# Designing a nanobody against a DUF86 domain-containing protein

The target is a DUF86 domain-containing protein from Actinomycetes.

Target sequence: MSRTEPELLRTALLHLDFIDEYASMDLEQSVVVDAIALRLAGMIDALSGLPAPVLDDLFGEDWSAMRGLRNRIAHGYHLVAPEVLRITVIEELPDVREIIESRLRTS

Starting nanobody, numbered sequentially along its chain: QVQLQESGGGLVQAGGSLRLSCAASGNISSINDMGWYRQAPGKEREFVAAILRSGATAYADSVKGRFTISRDNAKNTVYLQMNSLKPEDTAVYYCASLDYDYWGQGTQVTVSS

A model of the two together, with the target as the first chain:
């Protein structure tokens, strides 16, 4: 069953909702940080189902940074500093959410 | 290909300061977020500081208030200002892209008591 652009975008938003919930928990606990990392990977995987022109239009060069993070979570997680995951959640994900929500409002 | 080159390491007395530089060259459009890691002999490599494309910064607890990461996009260079140095800061310091595809060769920092 192929997934449509709105279905992929809503799946990404589901992961973002879980990240927001986990971010209200104790971020000093490694299990909370690990859960956030898993949801970040899920969000990026959902977005990766979108055609390359759509990803370029939505995120531009930020998409390559997101793919890099996803790769490190899968293949080098011991190198991913929890501090970087925390600041990503706080400073960068609100913009990602707005981009996705805006795209859904106009499609 | 991206090459990262650290500089600025050396020997310094406790309480002193050093400034590390990380110059990026090559196909640098593929790197946005940068960081510093360090490795003391017999220990695992540990996170020190990061600077994101947005300008947001993060620090390990052990260096907060003493170290400052910054970047000069015109020079494609990231800096680590290291103040109030302690013998515990002795390590090889590595610059890295935060997707971890690119690492520098390292620069030795030695803090004597």
């Amino acid at each position: 069953m192929s997934r449509t652009e709105p279905e992929l975008l809503r799946t990404a938003l589901l992961h973002l909702d879980f990240i927001d919930e986990y971010a209200s928990m104790d971020l000093e606990q490694s299990v909370v940080v690990d859960a956030i990392a898993l949801r970040l990977a899920g969000m990026i995987d959902a977005l990766s189902g979108l055609p390359a022109p759509v990803l370029d239009d939505l995120f531009g060069e930020d998409w390559s940074a997101m793919r890099g993070l996803r790769n490190r979570i899968a293949h080098g997680y011991h190198l991913v500093a929890p501090e970087v995951l925390r600041i990503t959640v706080i400073e960068e994900l609100p913009d990602v959410r707005e981009i996705i929500e805006s795209r859904l409002r106009t499609s | 290909q991206v090459q990262l080159q650290e500089s600025g390491g050396g020997l310094v007395q406790a309480g002193g300061s050093l400034r590390l530089s990380c110059a990026a060259s090559g196909n640098i459009s593929s790197i946005n977020d940068m960081g510093w890691y360090r490795q003391a002999p017999g220990k695992e490599r540990e996170f020190v500081a990061a600077i994101l494309r947005s300008g947001a910064t993060a620090y390990a607890d052990s260096v907060k208030g003493r170290f400052t990461i910054s970047r000069d996009n015109a020079k494609n260079t990231v800096y680590l200002q290291m103040n109030s140095l302690k013998p515990e800061d002795t390590a090889v310091y590595y610059c890295a892209s935060l997707d971890y595809d690119y690492w520098g060769q390292g620069t030795q920092v030695t803090v004597s008591s």

All structures and binding effects described here are computed predictions, not measurements.

## Variant 1

Q: Can I order the nanobody with p.Asp99Pro and p.Tyr100Arg without worrying about a predicted loss of binding?

A: No, predicted binding drops sharply. In the starting CDR3, Asp99 lies against target Gly68 and its backbone hydrogen-bonds to target Arg72, while Tyr100 rests on target Arg72, Leu79 and Val80. The variant cannot be placed reliably, so its contacts are unknown, though proline may distort the loop. The starting nanobody remains the working design.

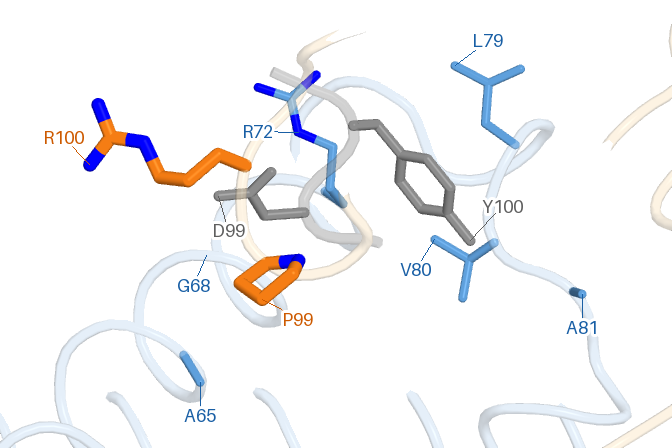
Mutations p.Asp99Pro and p.Tyr100Arg are laid onto the earlier pose near target Gly68, Arg72 and Leu79, with old side chains gray, new ones orange and target residues blue. Only one of the repeated predictions is pictured each time, with dashes for its possible hydrogen bonds; the text counts only contacts that most of the models share.

## Variant 2

Q: Is the variant with p.Ile28Thr and p.Ala56Asn predicted to bind less or more avidly than the working design?

A: More avidly. In CDR2, Asn56 keeps alanine's contact with target Glu91 and adds a hydrogen bond to target Glu92, a natural partner for an amide. Binder Asn32 also gains contact with target Ser64. Position 28 in CDR1 has no lasting contact before or after, so Asn56 is the likelier contributor, though it is not tested alone. Both mutations are kept.

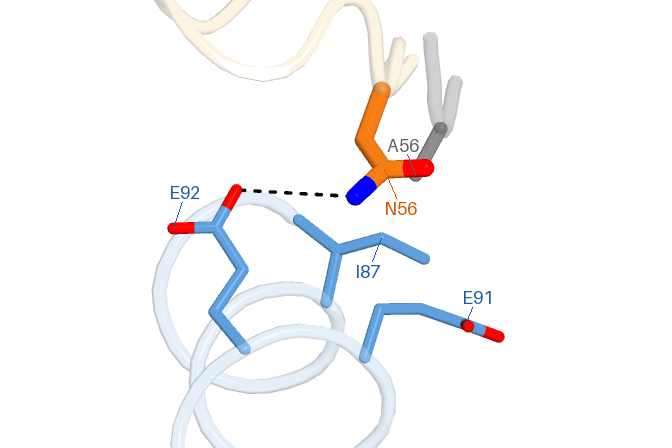
Mutation p.Ala56Asn is shown with target Ile87, Glu91 and Glu92.

## Variant 3

Q: Would you expect p.Leu98Gln and p.Asp99Tyr to destabilise the complex?

A: No, the complex is likely stabilised considerably. Asp99 touched target Gly68 and bonded through its backbone to target Asn71, whereas Tyr99 spreads across target Ala65, Gly68 and Leu69. Small helix residues plausibly leave room for a flat ring. Gln98 keeps the backbone bond to target Arg72 but loses leucine's packing there. Binder Tyr100 gains hydrogen bonds to target Ser64, while binder Asn32 lets go of target Ser64 and Ala65. This becomes the working design.

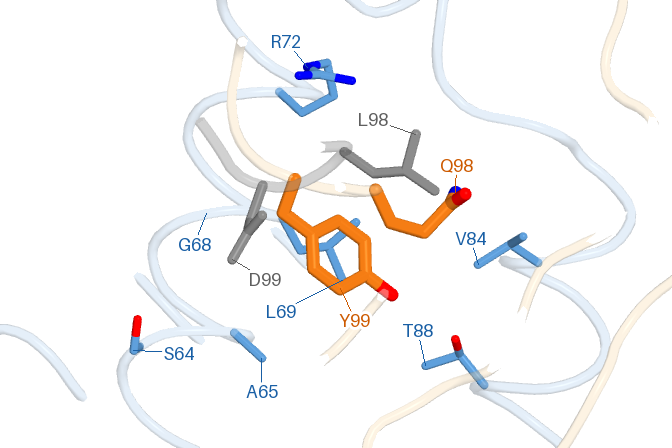
Mutations p.Leu98Gln and p.Asp99Tyr are shown with target Ala65, Gly68, Leu69 and Arg72.

## Variant 4

Q: Judge the variant with p.Ser30Gly and p.Asn32Tyr: does predicted binding drop?

A: Yes, it drops. In CDR1, Gly30 makes a backbone hydrogen bond to target Ser64 that serine lacked, and Tyr32 keeps asparagine's hydrogen bond to target Glu61 while also leaning against it. These contacts do not explain the decline, although glycine may loosen the loop. Neither mutation is kept.

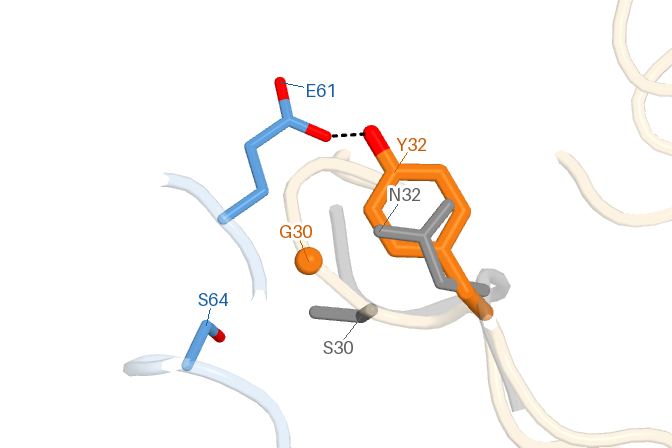
Mutations p.Ser30Gly and p.Asn32Tyr are shown with target Glu61 and Ser64.

## Variant 5

Q: Would p.Asn32Tyr with p.Gln98Leu be a gain or a loss for predicted binding?

A: A predicted gain. Tyr32 trades asparagine's hydrogen bond to target Glu61 for packing against it. The restored Leu98 keeps the backbone bond to target Arg72 and reaches target Val84, a good hydrophobic match. Tyr32 also appears in variant 4, so its effect is hard to separate from its partner's. Both mutations join the working design.

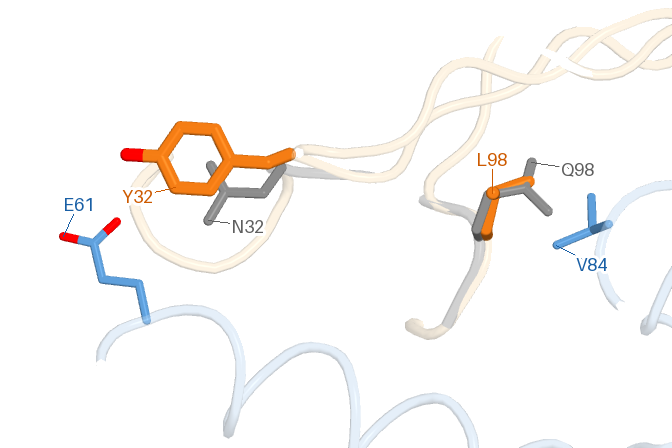
Mutations p.Asn32Tyr and p.Gln98Leu are shown with target Glu61 and Val84.

## Variant 6

Q: Can I order p.Leu98Asn with p.Tyr100Ser without risking a drop in predicted binding?

A: No, binding is predicted to drop. Asn98 loses leucine's hold on target Arg72 and Val84. Ser100 keeps the backbone bond to target Arg72 and touches target Leu79, but gives up tyrosine's contacts with target Ser64 and Gly68. Binder Tyr32 picks up contact with that stretch, apparently without making up for the smaller CDR3 side chains. The working design stays.

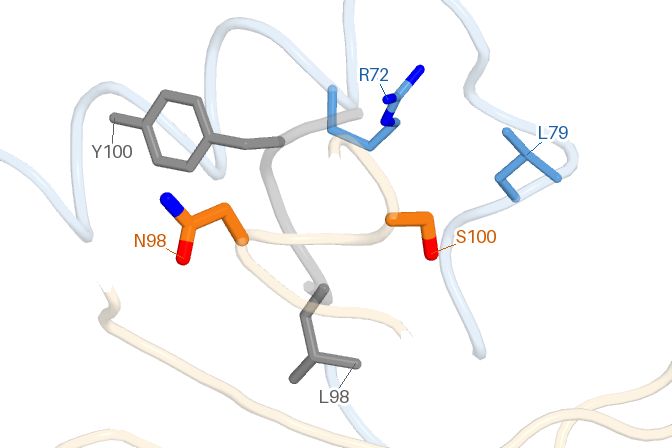
Mutations p.Leu98Asn and p.Tyr100Ser are shown with target Arg72 and Leu79, the old binder laid onto the new pose.

## Variant 7

Q: Is the variant with p.Asp33Leu and p.Asp101Gln expected to bind less or more avidly?

A: Much less avidly. Asp33 in CDR1 only grazes target Ala65, but Asp101 in CDR3 forms a salt bridge with target Arg72, which neutral glutamine cannot reproduce. That loss is a plausible cause, though no dependable binding arrangement emerges to check it. Both aspartates stay.

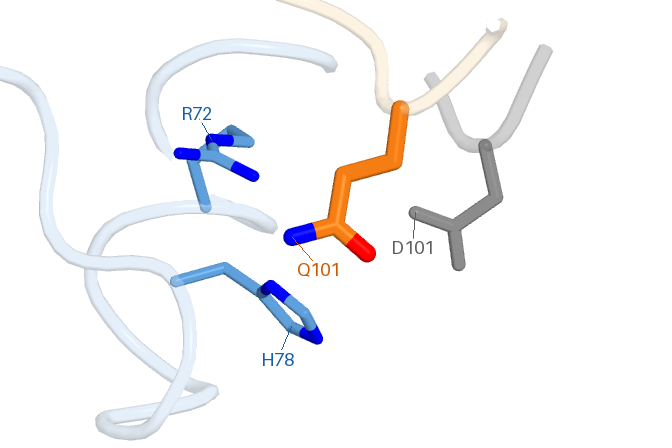
Mutation p.Asp101Gln is shown with target Arg72 and His78.

## Variant 8

Q: Would you expect p.Asn56Phe and p.Tyr100Arg to destabilise the complex?

A: Yes, it is likely destabilised substantially. Phe56 lies against target Ile87 and Glu91 but cannot supply asparagine's hydrogen bond to target Glu92. Arg100 retains only the backbone bond to target Arg72, losing target Ser64 and Gly68. Its positive charge may also sit poorly near the target's arginines. Neither mutation is kept.

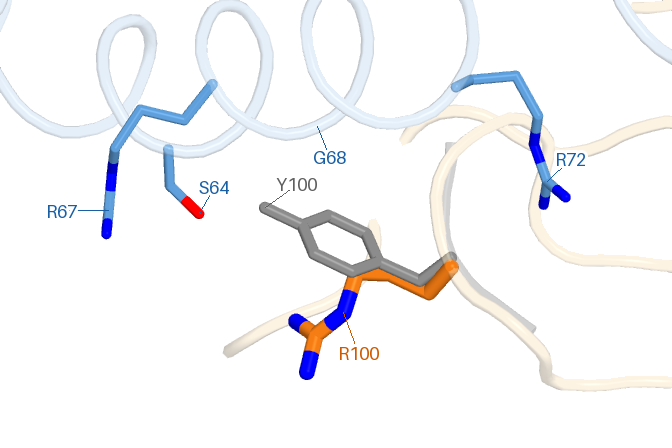
Mutation p.Tyr100Arg is shown with target Ser64, Arg67, Gly68 and Arg72.

## Variant 9

Q: Judge the variant with p.Tyr32Lys and p.Tyr99Thr: does predicted binding drop?

A: Yes, steeply. Lys32 keeps the contact with target Glu61 and adds a salt bridge. Thr99, however, holds target Gly68 and gains a backbone bond to target Arg72 while losing target Ala65 and Leu69. Binder Tyr100 shifts toward target Leu79. The new charge pair seemingly cannot offset the missing ring at 99. The working design is unchanged.

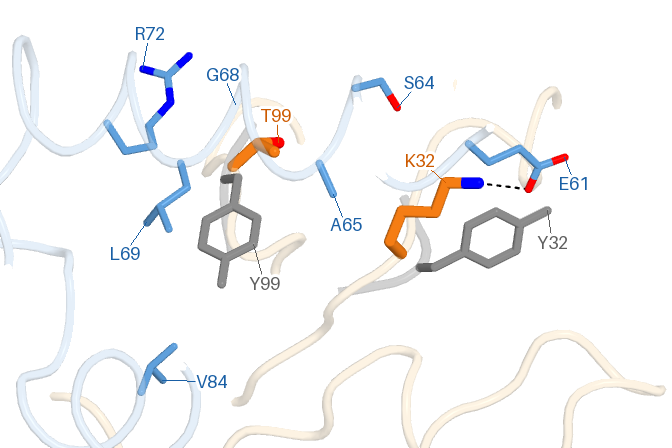
Mutations p.Tyr32Lys and p.Tyr99Thr are shown with target Glu61, Ala65, Gly68 and Leu69.

## Variant 10

Q: Would p.Asn56Tyr with p.Leu98Asp be a gain or a loss for predicted binding?

A: A large predicted loss. Tyr56 still touches target Glu91 but lacks the hydrogen bond to target Glu92. Asp98 keeps neither of leucine's partners, target Arg72 and Val84, and a carboxylate is probably ill suited to the space beside a valine. Either change could be responsible, and both are dropped.

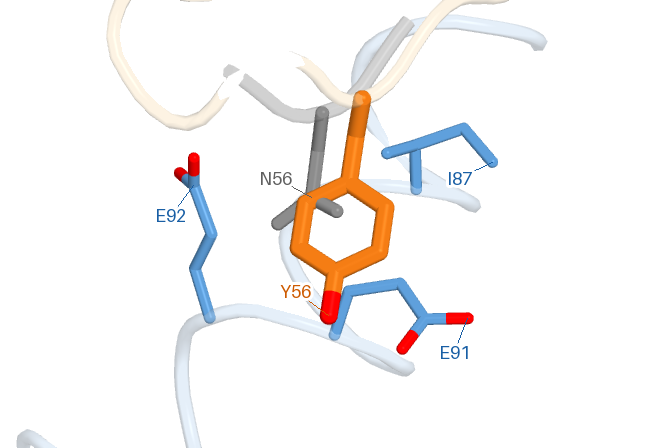
Mutation p.Asn56Tyr is shown with target Ile87, Glu91 and Glu92.

## Variant 11

Q: Can I order p.Ser97Asp with p.Leu98Glu and expect to retain binding?

A: No, binding is expected to fall sharply. In CDR3, Ser97 only brushes target Arg72, while Leu98 bonds to it through the backbone and contacts target Val84. The variant's position on the target is uncertain. Acids might seem attractive near an arginine, but burying them beside a hydrophobic patch may cost too much. The working design stands.

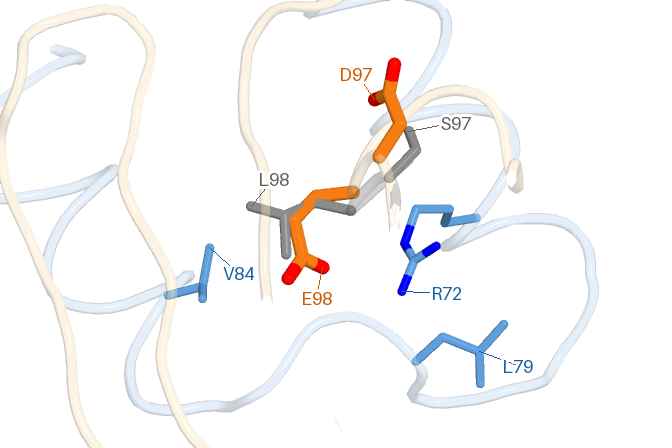
Mutations p.Ser97Asp and p.Leu98Glu are shown with target Arg72, Leu79 and Val84.

## Variant 12

Q: Is the variant with p.Tyr32Asp and p.Leu98Tyr predicted to bind less or more avidly?

A: Far less avidly. Tyr98 preserves leucine's contacts and adds a hydrogen bond to the backbone of target Ala81. Asp32 leaves target Glu61 and touches target Ala65 instead. Repulsion from target Glu61 could explain the result, though the bulk of Tyr98 may also matter. Neither mutation is kept.

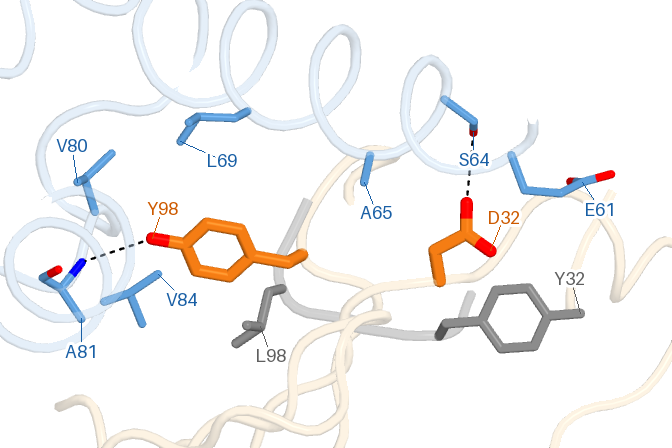
Mutations p.Tyr32Asp and p.Leu98Tyr are shown with target Glu61, Ala65, Ala81 and Val84.

## Variant 13

Q: Would you expect p.Ser54Asn and p.Tyr99Lys to destabilise the complex?

A: Yes, the predicted destabilisation is severe. The mutations replace Ser54 in CDR2, which hydrogen-bonds to target Glu92, and the ring covering target Ala65, Gly68 and Leu69. The model finds no convincing placement, but a charged, flexible lysine seems a poor fit for that nonpolar patch. The working design stays.

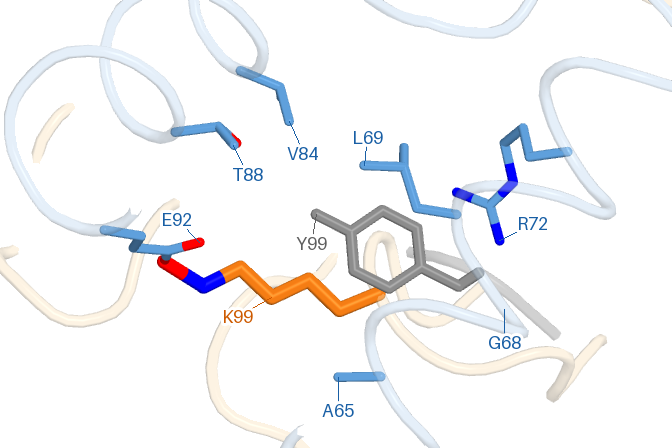
Mutation p.Tyr99Lys is shown with target Ala65, Gly68 and Leu69.

## Variant 14

Q: Judge the variant with p.Asp33Trp and p.Ser54His: does predicted binding drop?

A: Yes, by a wide margin. Trp33 settles against target Asp62 and Ala65, where aspartate made little contact. His54 merely skims target Glu92 and Asp95, losing serine's hydrogen bond, and binder Leu52 and Asn56 also lose target Glu92. The larger side chains may push CDR2 away from this glutamate. Both are discarded.

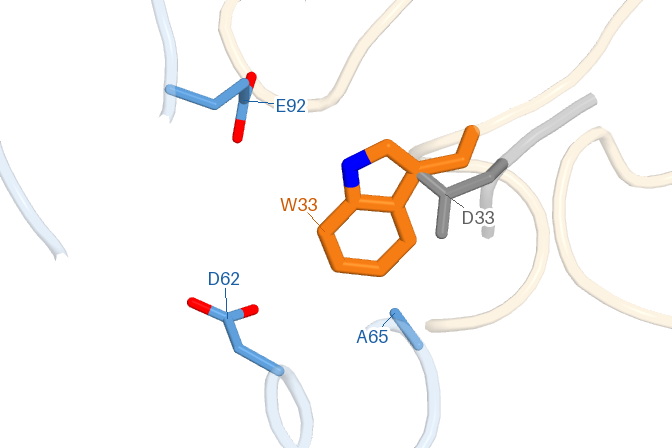
Mutation p.Asp33Trp is shown with target Asp62, Ala65 and Glu92.

## Variant 15

Q: Would p.Thr57Val with p.Tyr99Asp be a gain or a loss for predicted binding?

A: A heavy predicted loss. In CDR2, Val57 grazes target Ile87 just as threonine did. Asp99 gives up tyrosine's broad packing for faint contact with target Gly68 and Arg72, and binder Tyr100 loses target Ser64 and Gly68. This roughly reverses variant 3, suggesting that Tyr99 also helps position its neighbour. The working design is retained.

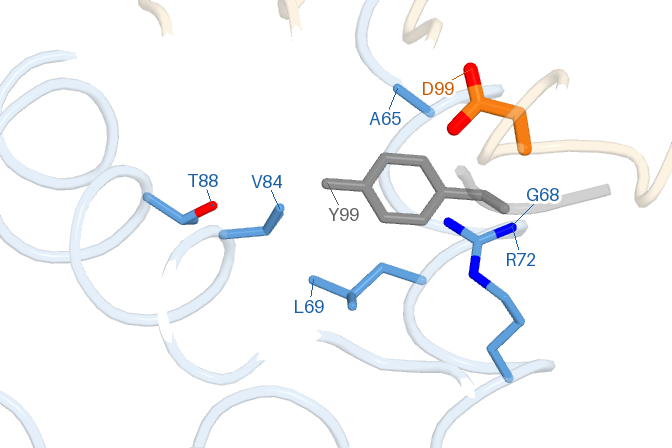
Mutation p.Tyr99Asp is shown with target Ala65, Gly68, Leu69 and Arg72.

## Variant 16

Q: Can I order p.Ser54Gly with p.Leu98Ala without worrying about a predicted loss of binding?

A: No, predicted binding drops a long way. Gly54 has no hydroxyl to offer target Glu92, and Ala98 loses target Arg72 and Val84. Binder Asn56 also loses its bond to target Glu92, and binder Arg53 its salt bridge with target Glu61. Trimming these side chains probably loosens both loops' grip. Neither mutation is kept.

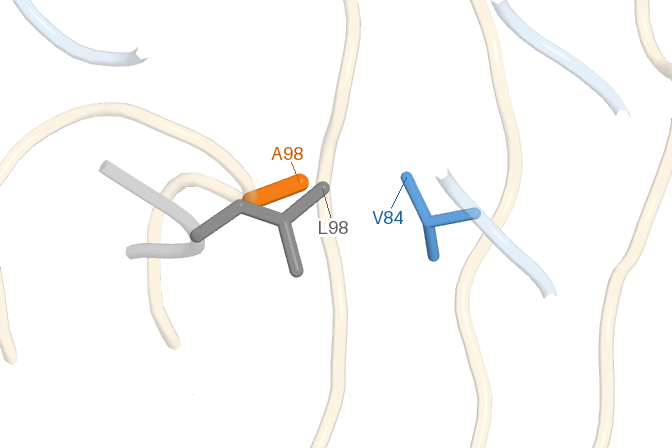
Mutation p.Leu98Ala is shown with target Val84.

## What this target wants from a binder

The best design is variant 5, which carries p.Ile28Thr, p.Asn32Tyr, p.Ala56Asn and p.Asp99Tyr. It is predicted to bind far better than the starting nanobody, with a confidently modelled interface.

Final sequence: QVQLQESGGGLVQAGGSLRLSCAASGNTSSIYDMGWYRQAPGKEREFVAAILRSGNTAYADSVKGRFTISRDNAKNTVYLQMNSLKPEDTAVYYCASLYYDYWGQGTQVTVSS

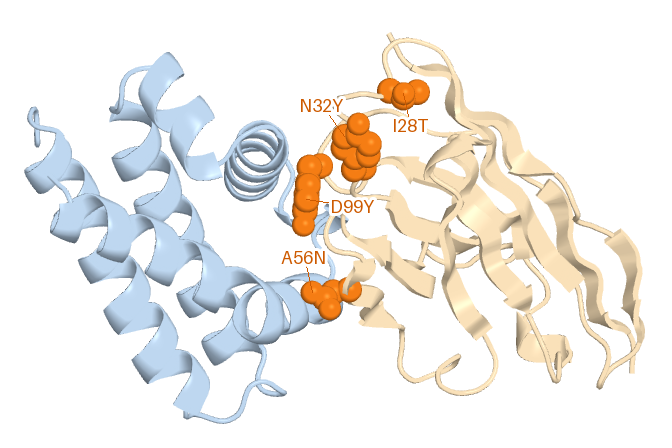
The whole final complex is shown with the target pale blue, the binder pale orange and side chains that differ from the start as orange spheres.

In CDR3, the predictions favor hydrophobic Leu98 beside target Val84, aromatic Tyr99 over target Ala65, Gly68 and Leu69, Tyr100 hydrogen-bonding to target Ser64, and acidic Asp101 paired with target Arg72.

In CDR2, they favor small hydrogen-bond donors, Ser54 and Asn56, facing target Glu92, and positive Arg53 against target Glu61 and Asp62. Tyr32 in CDR1 also rests on target Glu61, while binder Phe47 and Ala58 cover target Glu83 and Val84.

The predictions disfavor replacing Tyr99, putting acidic or short side chains at binder position 98, placing an acid at 32, serine or arginine at 100 or a ring at 56, and removing Ser54 or Asp101. Because every variant pairs mutations, these preferences are inferences from recurring patterns and modelled contacts.